Building a better minibinder for Mini-ribonuclease 3

The binder covers a mostly helical face of its target, with a few loops at the edges. Greasy side chains (leucine, phenylalanine, alanine, methionine) lie among glutamines and charged residues of both signs, so a good partner has to offer shape and oiliness in some places and matched polarity in others. The target is Mini-ribonuclease 3 from Ruminococcus, possibly a single domain of it, and the binder is a 93-residue minibinder. No bench experiment stands behind what follows: the structures and the effects of every substitution are computed.

Target sequence: MEPLTQAQARQYSPMALAFLGDSVYEVMVREYLLRQANQPAAKLHDQKVQLVCAAFQAAAAERLLPHLTEDEAGVYKRGRNANNTVPRHTSAQDYHRATGLESLFGYLHLTGAGERLEELFEIVMHTGETPAEE
Starting binder sequence: DEEEEYYLELFEELDELAEESGDEEIYEAVNAANVAYNLLKLAREPYEDEEEDEEEEDEEDREQRERLEKMFRENARYFAERVEELLRELRSQ

Computed backbone of the complex, before any changes:
């Protein structure tokens, strides 16, 4: 399919972008895990659950912010600010940040920015270290 | 594992506090502690060769699994530090 322009992709609601981005992000996580080692599917699923949860995505989103272009940050912020129902006993901030991340991934997918997605995903997976990369 | 048990107990304590207060900032700490616990548990479990698996893991596969274990452990430390930071902020209120 031919990529959309940034203007075309921005016409979708933040929740529609997150709807797509949820799958884009999860596919990237699943492929990452699959490529690491030959593991039983049950272990792959257990690992995946932790990497796609709202708390993990929210932490990743905070680390991504300084690396985003103005355009990307705008998409993320619209998704983070989208009005949605937060599950009970859940950090609303984590849930909204996770939604922003998913909206950004959906946007980048629609615009054909595969290399950019890989760049950002690397930061997502390595949010556990504080020192700057050298 | 003492570190796993620490974060599990911390999660349970914070979860109880969050339910008593309804404070969403405490739920952020609850979730961070839970993620720390689960990532530490995953770092311990995925590399255990407990299965009677006839497939042998070559050296490259072993190195990749060790990197995955390290990734889980490093992210667990990130969430542990996040919990500590959130607790300091809550206490300063």
């Amino acid at each position: 399919m031919e990529p959309l322009t940034q203007a075309q992709a921005r016409q979708y609601s933040p929740m529609a972008l997150a709807f797509l981005g949820d799958s884009v992000y999860e596919v990237m996580v699943r492929e990452y895990l699959l490529r690491q080692a030959n593991q039983p599917a049950a272990k792959l699923h257990d690992q995946k659950v932790q990497l796609v949860c709202a708390a993990f995505q929210a932490a990743a989103a905070e680390r991504l912010l300084p690396h985003l272009t103005e355009d990307e940050a705008g998409v993320y912020k619209r998704g983070r600010n989208a009005n949605n129902t937060v599950p009970r006993h859940t950090s609303a901030q984590d849930y909204h940040r996770a939604t922003g991340l998913e909206s950004l991934f959906g946007y980048l997918h629609l615009t054909g920015a595969g290399e950019r997605l890989e760049e950002l995903f690397e930061i997502v997976m390595h949010t556990g270290e504080t020192p700057a990369e050298e | 594992d003492e570190e796993e048990e620490y974060y599990l107990e911390l999660f349970e304590e914070l979860d109880e506090l969050a339910e008593e207060s309804g404070d969403e900032e405490i739920y952020e700490a609850v979730n961070a502690a839970n993620v720390a616990y689960n990532l530490l548990k995953l770092a311990r479990e995925p590399y255990e060769d407990e299965e009677e698996d006839e497939e042998e893991e070559d050296e490259e596969d072993r190195e990749q699994r060790e990197r995955l274990e390290k990734m889980f452990r490093e992210n667990a430390r990130y969430f542990a530090e996040r919990v500590e930071e959130l607790l300091r902020e809550l206490r300063s209120q």

In the starting model, helices 2 and 3 of the binder do most of the work. On helix 2, Tyr27 touches and hydrogen-bonds to target His89, Glu28 forms a salt bridge with target Arg97 while lying uncomfortably near target Glu62 and Asp94, and Leu42 rests on target Asp46, Gln47 and Gln50. On helix 3, Leu68, Met71, Phe72 and Phe79 cover the greasier target residues, among them Leu33, Leu51, Ala55 and Phe56. Asn75 hydrogen-bonds near target Thr127, and Arg82 pairs with target Glu62. This design is the first template.

Trial 1 makes one substitution on helix 2, Asn38Ala. Predicted affinity hardly moves, and the template stays as it is. Asn38 rests against target Gln50 without a hydrogen bond, and Ala38 still touches the same residue. Probably little is lost because the polar group was making no specific bond. Binder Glu24 also gains contacts with target Ser91 and Ala92, with no visible benefit.

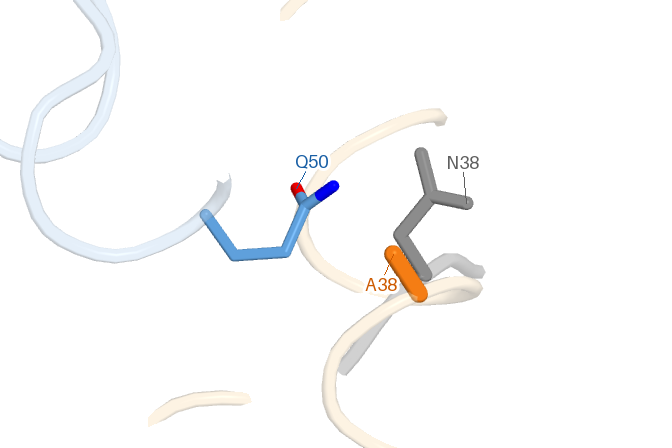
Close-up of Asn38Ala, with the old side chain in gray, the new one in orange and target Gln50 in blue. These views use one predicted model apiece and draw its polar contacts as dashes; the text follows the consensus of the predictions, so the two can differ.

Trial 2 changes Leu42Phe, further along helix 2. The variant outperforms the template in silico by a wide margin and becomes the new template. Phe42 meets the same target residues as Leu42 did, Asp46, Gln47 and Gln50, so the list of contacts alone does not explain the gain; a larger, aromatic side chain may simply cover them better. Elsewhere, binder Asn31 now hydrogen-bonds to the backbone of target His89, and Met71 reaches target His126.

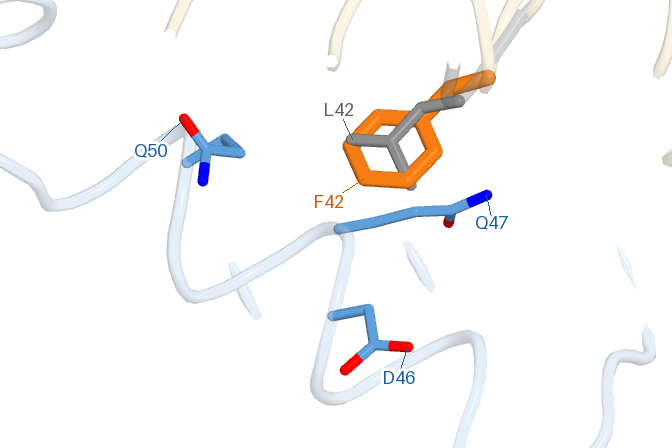
Close-up of Leu42Phe beside target Asp46, Gln47 and Gln50.

Trial 3 combines Glu24Ala and Glu28Ile on helix 2 with Glu74Asp on helix 3. Binding is predicted to be far worse, and the template is kept. In the template, Glu24 hydrogen-bonds to the backbone of target Ala92 and Gln93, Glu28 lies against Ser91 but near the like-charged Asp94, and Glu74 hydrogen-bonds to Thr127. In the variant the model cannot place any of the three new side chains reliably. Alanine cannot replace the hydrogen bonds of Glu24, which may contribute, but the trial does not separate the three changes.

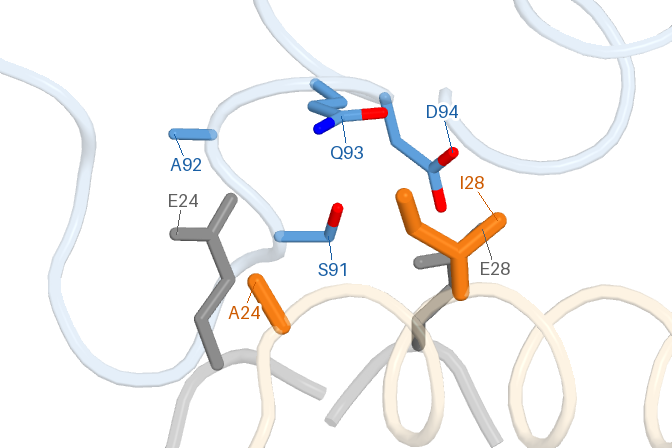
Close-up of Glu24Ala and Glu28Ile, with target Ser91, Ala92, Gln93 and Asp94.

Trial 4 brings together Glu19Gln on helix 1, Val35Arg on helix 2 and Glu74Lys on helix 3. The modelled interaction gets much weaker, so the template does not change. Gln19 keeps the slight contact Glu19 had with target His89. Arg35 lies against target Cys53 and Ala55, where Val35 made only light contact, and Lys74 loses the hydrogen bond to Thr127, grazing Gly128 and Glu129 instead. A charged arginine beside small, weakly polar residues is a plausible burden, though the blame cannot be assigned to one substitution.

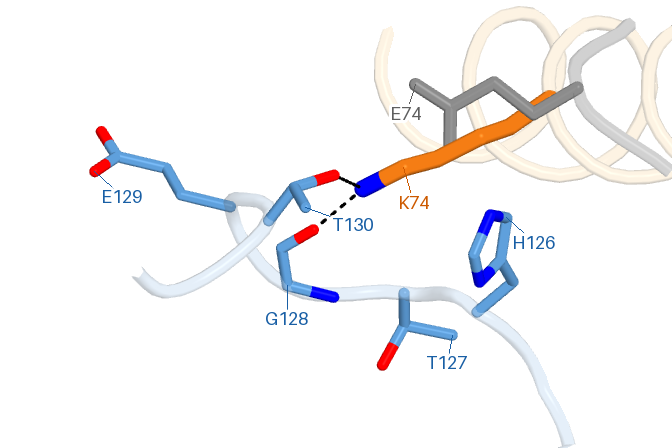
Close-up of Glu74Lys, with target His126, Thr127, Gly128, Glu129 and Thr130.

Trial 5 contains Glu28Asn on helix 2 plus Arg67His and Glu74Lys on helix 3. It underperforms the template in silico by a large margin and is not carried forward. The template's contacts at these positions, Glu28 with target Ser91, Arg67 with His126 and Glu74 with Thr127, can no longer be modelled with confidence. Asn28 does remove a negative charge from beside Asp94, yet any relief is evidently outweighed by something else in the set. The contacts do not show what.

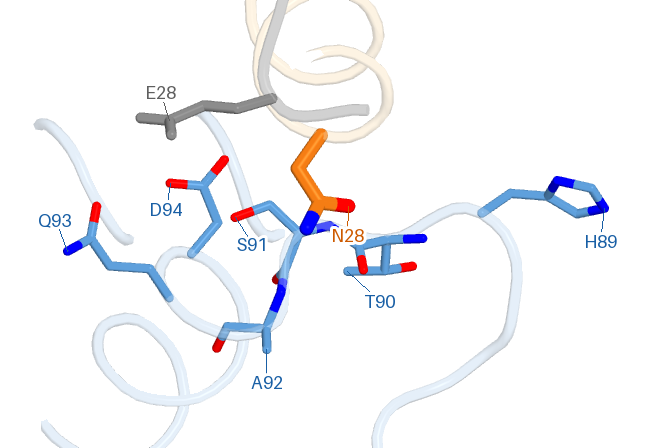
Close-up of Glu28Asn, laid onto the earlier design's pose, with target His89, Thr90, Ser91, Ala92, Gln93 and Asp94.

Trial 6 pairs Tyr27Asn and Glu28His on helix 2 with Phe72Gly on helix 3. Predicted affinity falls steeply, and the template stands. Tyr27 had touched and hydrogen-bonded to target His89, and Phe72 had covered Gln47; the model gives no dependable position for their replacements, nor for His28. The loss of two aromatic side chains at once is a likely cause, but their separate shares are unknown.

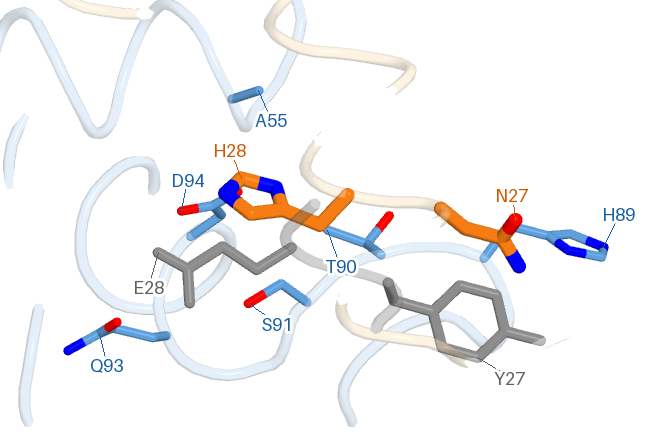
Close-up of Tyr27Asn and Glu28His, with target Ala55, His89, Thr90, Ser91, Gln93 and Asp94.

Trial 7 joins Glu5Arg on helix 1, Asn31His on helix 2 and Glu50Leu in the loop that follows. The result is predicted to bind about as well as the template, which is retained. His31 preserves the hydrogen bond to the backbone of target His89, Arg5 is as free of the target as Glu5 was, and Leu50 only grazes Ala37 and Asn38. The near-neutral outcome fits an interface whose main contacts are left intact.

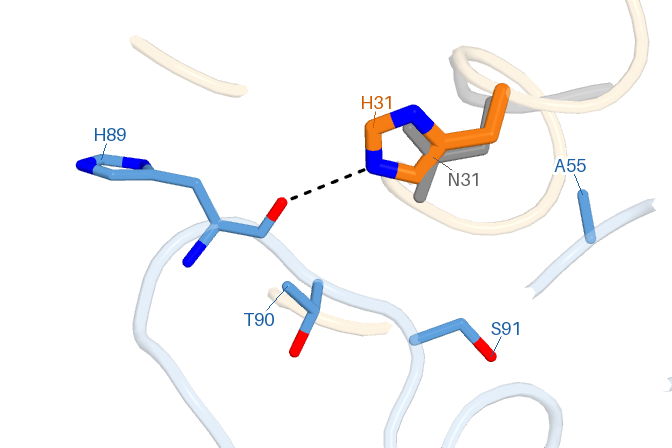
Close-up of Asn31His, with target Ala55, His89, Thr90 and Ser91.

Trial 8 sets Glu28Lys and Leu39Val on helix 2 alongside Phe79Leu on helix 3. Together they are predicted to impair binding severely, and the template remains. Lys28 has the opposite charge to nearby target Asp94, which might look helpful, but the model does not hold it in a steady position. Phe79 had covered target Ala55, Phe56 and Ala59, and a smaller leucine without a ring may fill that greasy patch less well. Leu39, lightly touching Gln50 and Phe56, is also shortened, so the cause stays open.

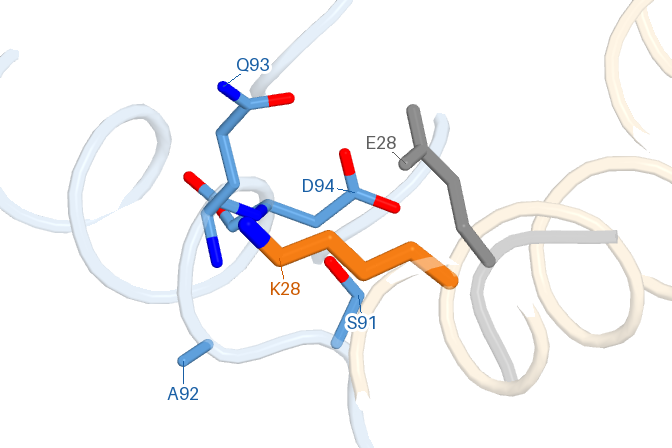
Close-up of Glu28Lys, laid onto the earlier design's pose, with target Ser91, Ala92, Gln93 and Asp94.

Trial 9 makes a single substitution on helix 3, Glu74Ile. The modelled interaction becomes far weaker, and the template is unchanged. Glu74 hydrogen-bonds to target Thr127; Ile74 has no side-chain group able to do so and finds no reliable place. Here the loss belongs to position 74 alone, which makes this position a suspect, though not a proven culprit, in the earlier combinations that altered it.

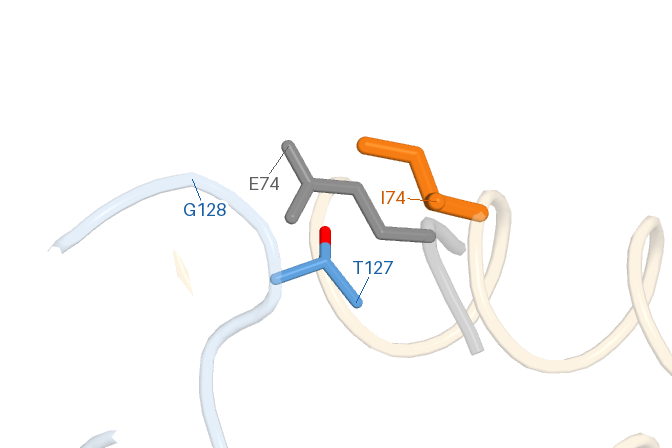
Close-up of Glu74Ile, laid onto the earlier design's pose, with target Thr127 and Gly128.

Trial 10 unites Asp15Met on helix 1 with Glu24Asp and Glu28Arg on helix 2. The set is predicted to bind better than the template and replaces it. Met15 now touches target His89, which Asp15 did not. Asp24 keeps the hydrogen bonds to the backbone of Ala92 and Gln93 and adds others to Ser91 and Gln93. Arg28 turns the repulsion near Asp94 into a salt bridge, a change of charge that probably helps even though target Arg97 is close. The three share the credit.

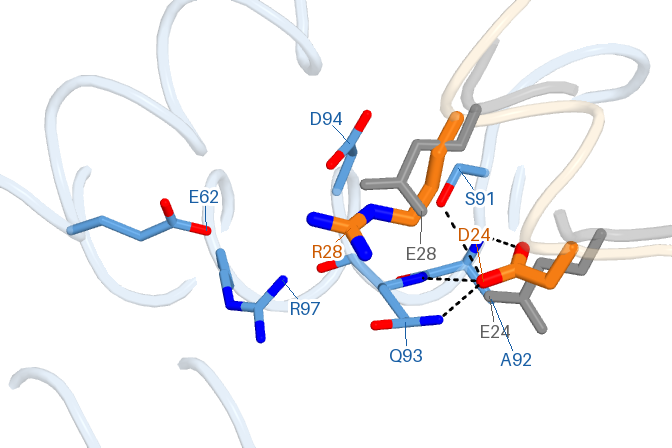
Close-up of Glu24Asp and Glu28Arg, with target Glu62, Ser91, Ala92, Gln93, Asp94 and Arg97.

Trial 11 alters the loop after helix 2 with Tyr47Arg. Predicted affinity is essentially level, so the template is kept. Tyr47 only brushes target Lys43; Arg47 brushes Lys43 and Gln39. A contact this slight probably contributes little with either side chain.

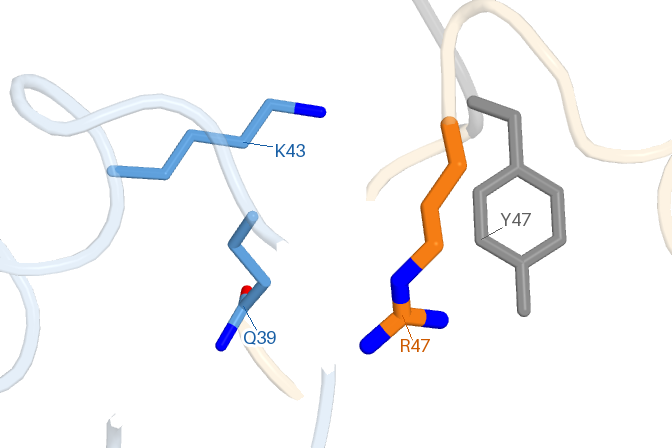
Close-up of Tyr47Arg, with target Gln39 and Lys43.

Trial 12 returns to helix 2 with Asp24Val. Binding is predicted to be much worse, and the template holds. Asp24 hydrogen-bonds to target Ser91 and Gln93 and to the backbone of Ala92 and Gln93, whereas Val24 makes no lasting contact. Valine's side chain cannot form hydrogen bonds, which likely accounts for much of the loss. The effects spread: Arg28 leaves Gln93, and Asn75 and Tyr78 lose contacts with Gly128.

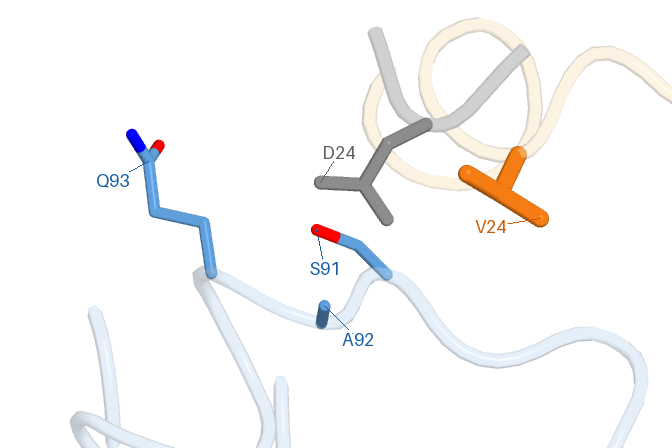
Close-up of Asp24Val, with target Ser91, Ala92 and Gln93.

Trial 13 places three substitutions on helix 3: Met71Phe, Glu81Arg and Glu85Lys. The variant outperforms the template in silico and takes its place. Met71 touches target Tyr32, while Phe71 touches Tyr32, Leu51 and Met125, a greasy group that an aromatic ring should suit. Arg81 only skims Gly128 and Glu129, and Lys85 stays clear of the target. Nearby, Arg67 gains a hydrogen bond to the backbone of Gln36. Phe71 shows the clearest new contacts, but the gain belongs to the set.

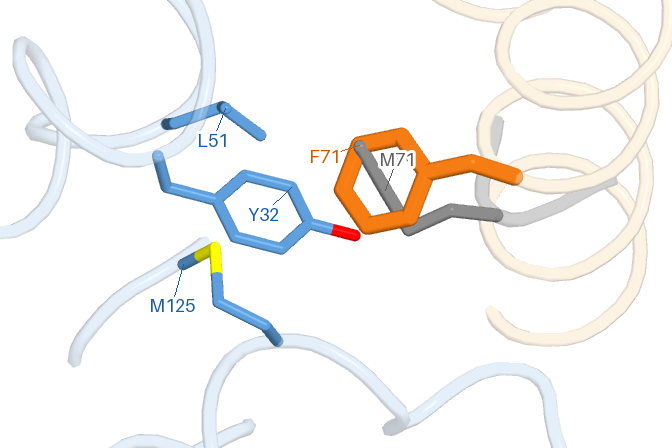
Close-up of Met71Phe, with target Tyr32, Leu51 and Met125.

Trial 14 assembles Glu19Asp on helix 1, Val35Ala on helix 2 and Asp58Ser in the loop before helix 3. Predicted affinity drops sharply, leaving the template in force. Asp19 keeps the hydrogen bond to target His89 but, being shorter, gives up the wider contact. Ala35 retains only a light touch on Gln50, losing Cys53, Ala55 and Phe56. Residue 58 is away from the target in both designs. Asn31 also trades its hydrogen bonds to the backbone of His89 and Ser91 for one to Asp94. The trial cannot rank these losses.

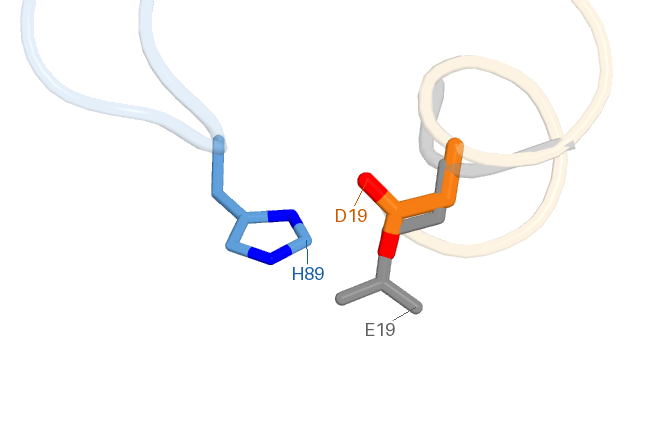
Close-up of Glu19Asp, with target His89.

Trial 15 mixes Glu20Arg on helix 1, Val35Ala on helix 2 and Gln64Arg on helix 3. The combination is predicted to bind worse, a plain loss rather than a drastic one, and the template survives. Position 20 touches nothing on the target before or after. Ala35 again gives up most of valine's light contacts, and Arg64 moves from target Ala37 to Gln36. Arg67 and Asn75 lose hydrogen bonds to the backbone of Gln36 and Met125. The smaller alanine is one possible cause among several.

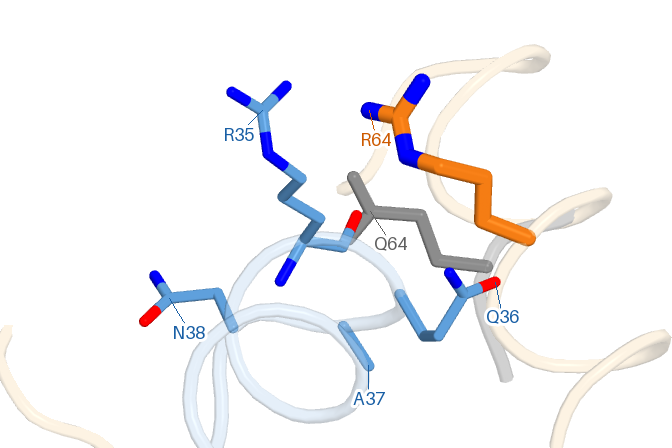
Close-up of Gln64Arg, with target Arg35, Gln36, Ala37 and Asn38.

Trial 16 tests Val35Ala by itself. It is predicted to impair binding badly, and the template is not replaced. Val35 lightly touches target Gln50, Cys53, Ala55 and Phe56; Ala35 keeps only Gln50. Less greasy bulk against this patch is the likely reason, with Asn31 and Arg67 also losing hydrogen bonds to the target's backbone. New contacts with Gln50 from Asn38 and Leu39 do not compensate. The same substitution cost less in the company of trial 15, so the size of its effect is uncertain.

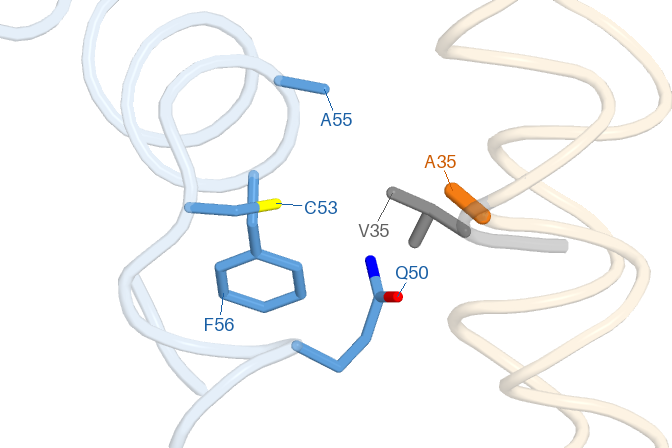
Close-up of Val35Ala, with target Gln50, Cys53, Ala55 and Phe56.

That is the last trial, and the template set in trial 13 is the best design of the run. It carries Asp15Met, Glu24Asp, Glu28Arg, Leu42Phe, Met71Phe, Glu81Arg and Glu85Lys, and is predicted to bind far better than the starting design.

Final binder sequence: DEEEEYYLELFEELMELAEESGDDEIYRAVNAANVAYNLLKFAREPYEDEEEDEEEEDEEDREQRERLEKFFRENARYFARRVEKLLRELRSQ

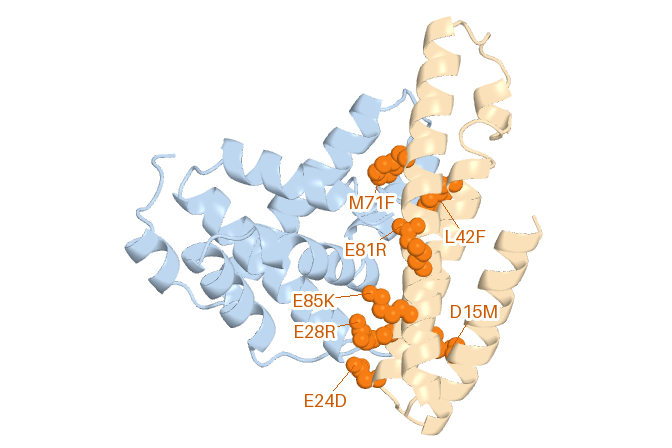
The whole final complex, with the target in pale blue, the binder in pale orange and the side chains that differ from the start as orange spheres.

What does this target want from a binder? The predictions favor an aromatic residue at position 42, against target Asp46, Gln47 and Gln50, and a valine rather than an alanine at 35, beside Cys53, Ala55 and Phe56. They favor an acid at 24, where aspartate serves the hydrogen-bonding groups of Ser91, Ala92 and Gln93 and valine fails. Glutamate at 74 also looks important: isoleucine fails there alone, while aspartate and lysine fail only in mixed company.

Other lessons are less certain because the substitutions came together. Arginine at 28 suits the acidic pair Glu62 and Asp94 in the final model, yet lysine at 28 appeared in a failing set, so positive charge alone is no guarantee. Phenylalanine at 71 fits the group of Tyr32, Leu51 and Met125, and methionine at 15 adds contact with His89. Keeping the aromatic residues at 27, 72 and 79 is the cautious choice. Positions 38 and 47 tolerate the single changes tried, and 5, 31 and 50 tolerate theirs as a set. Above all, the predictions advise against removing hydrogen-bonding groups that face Ser91 to Gln93 or Thr127, and against trimming the greasy side chain at 35.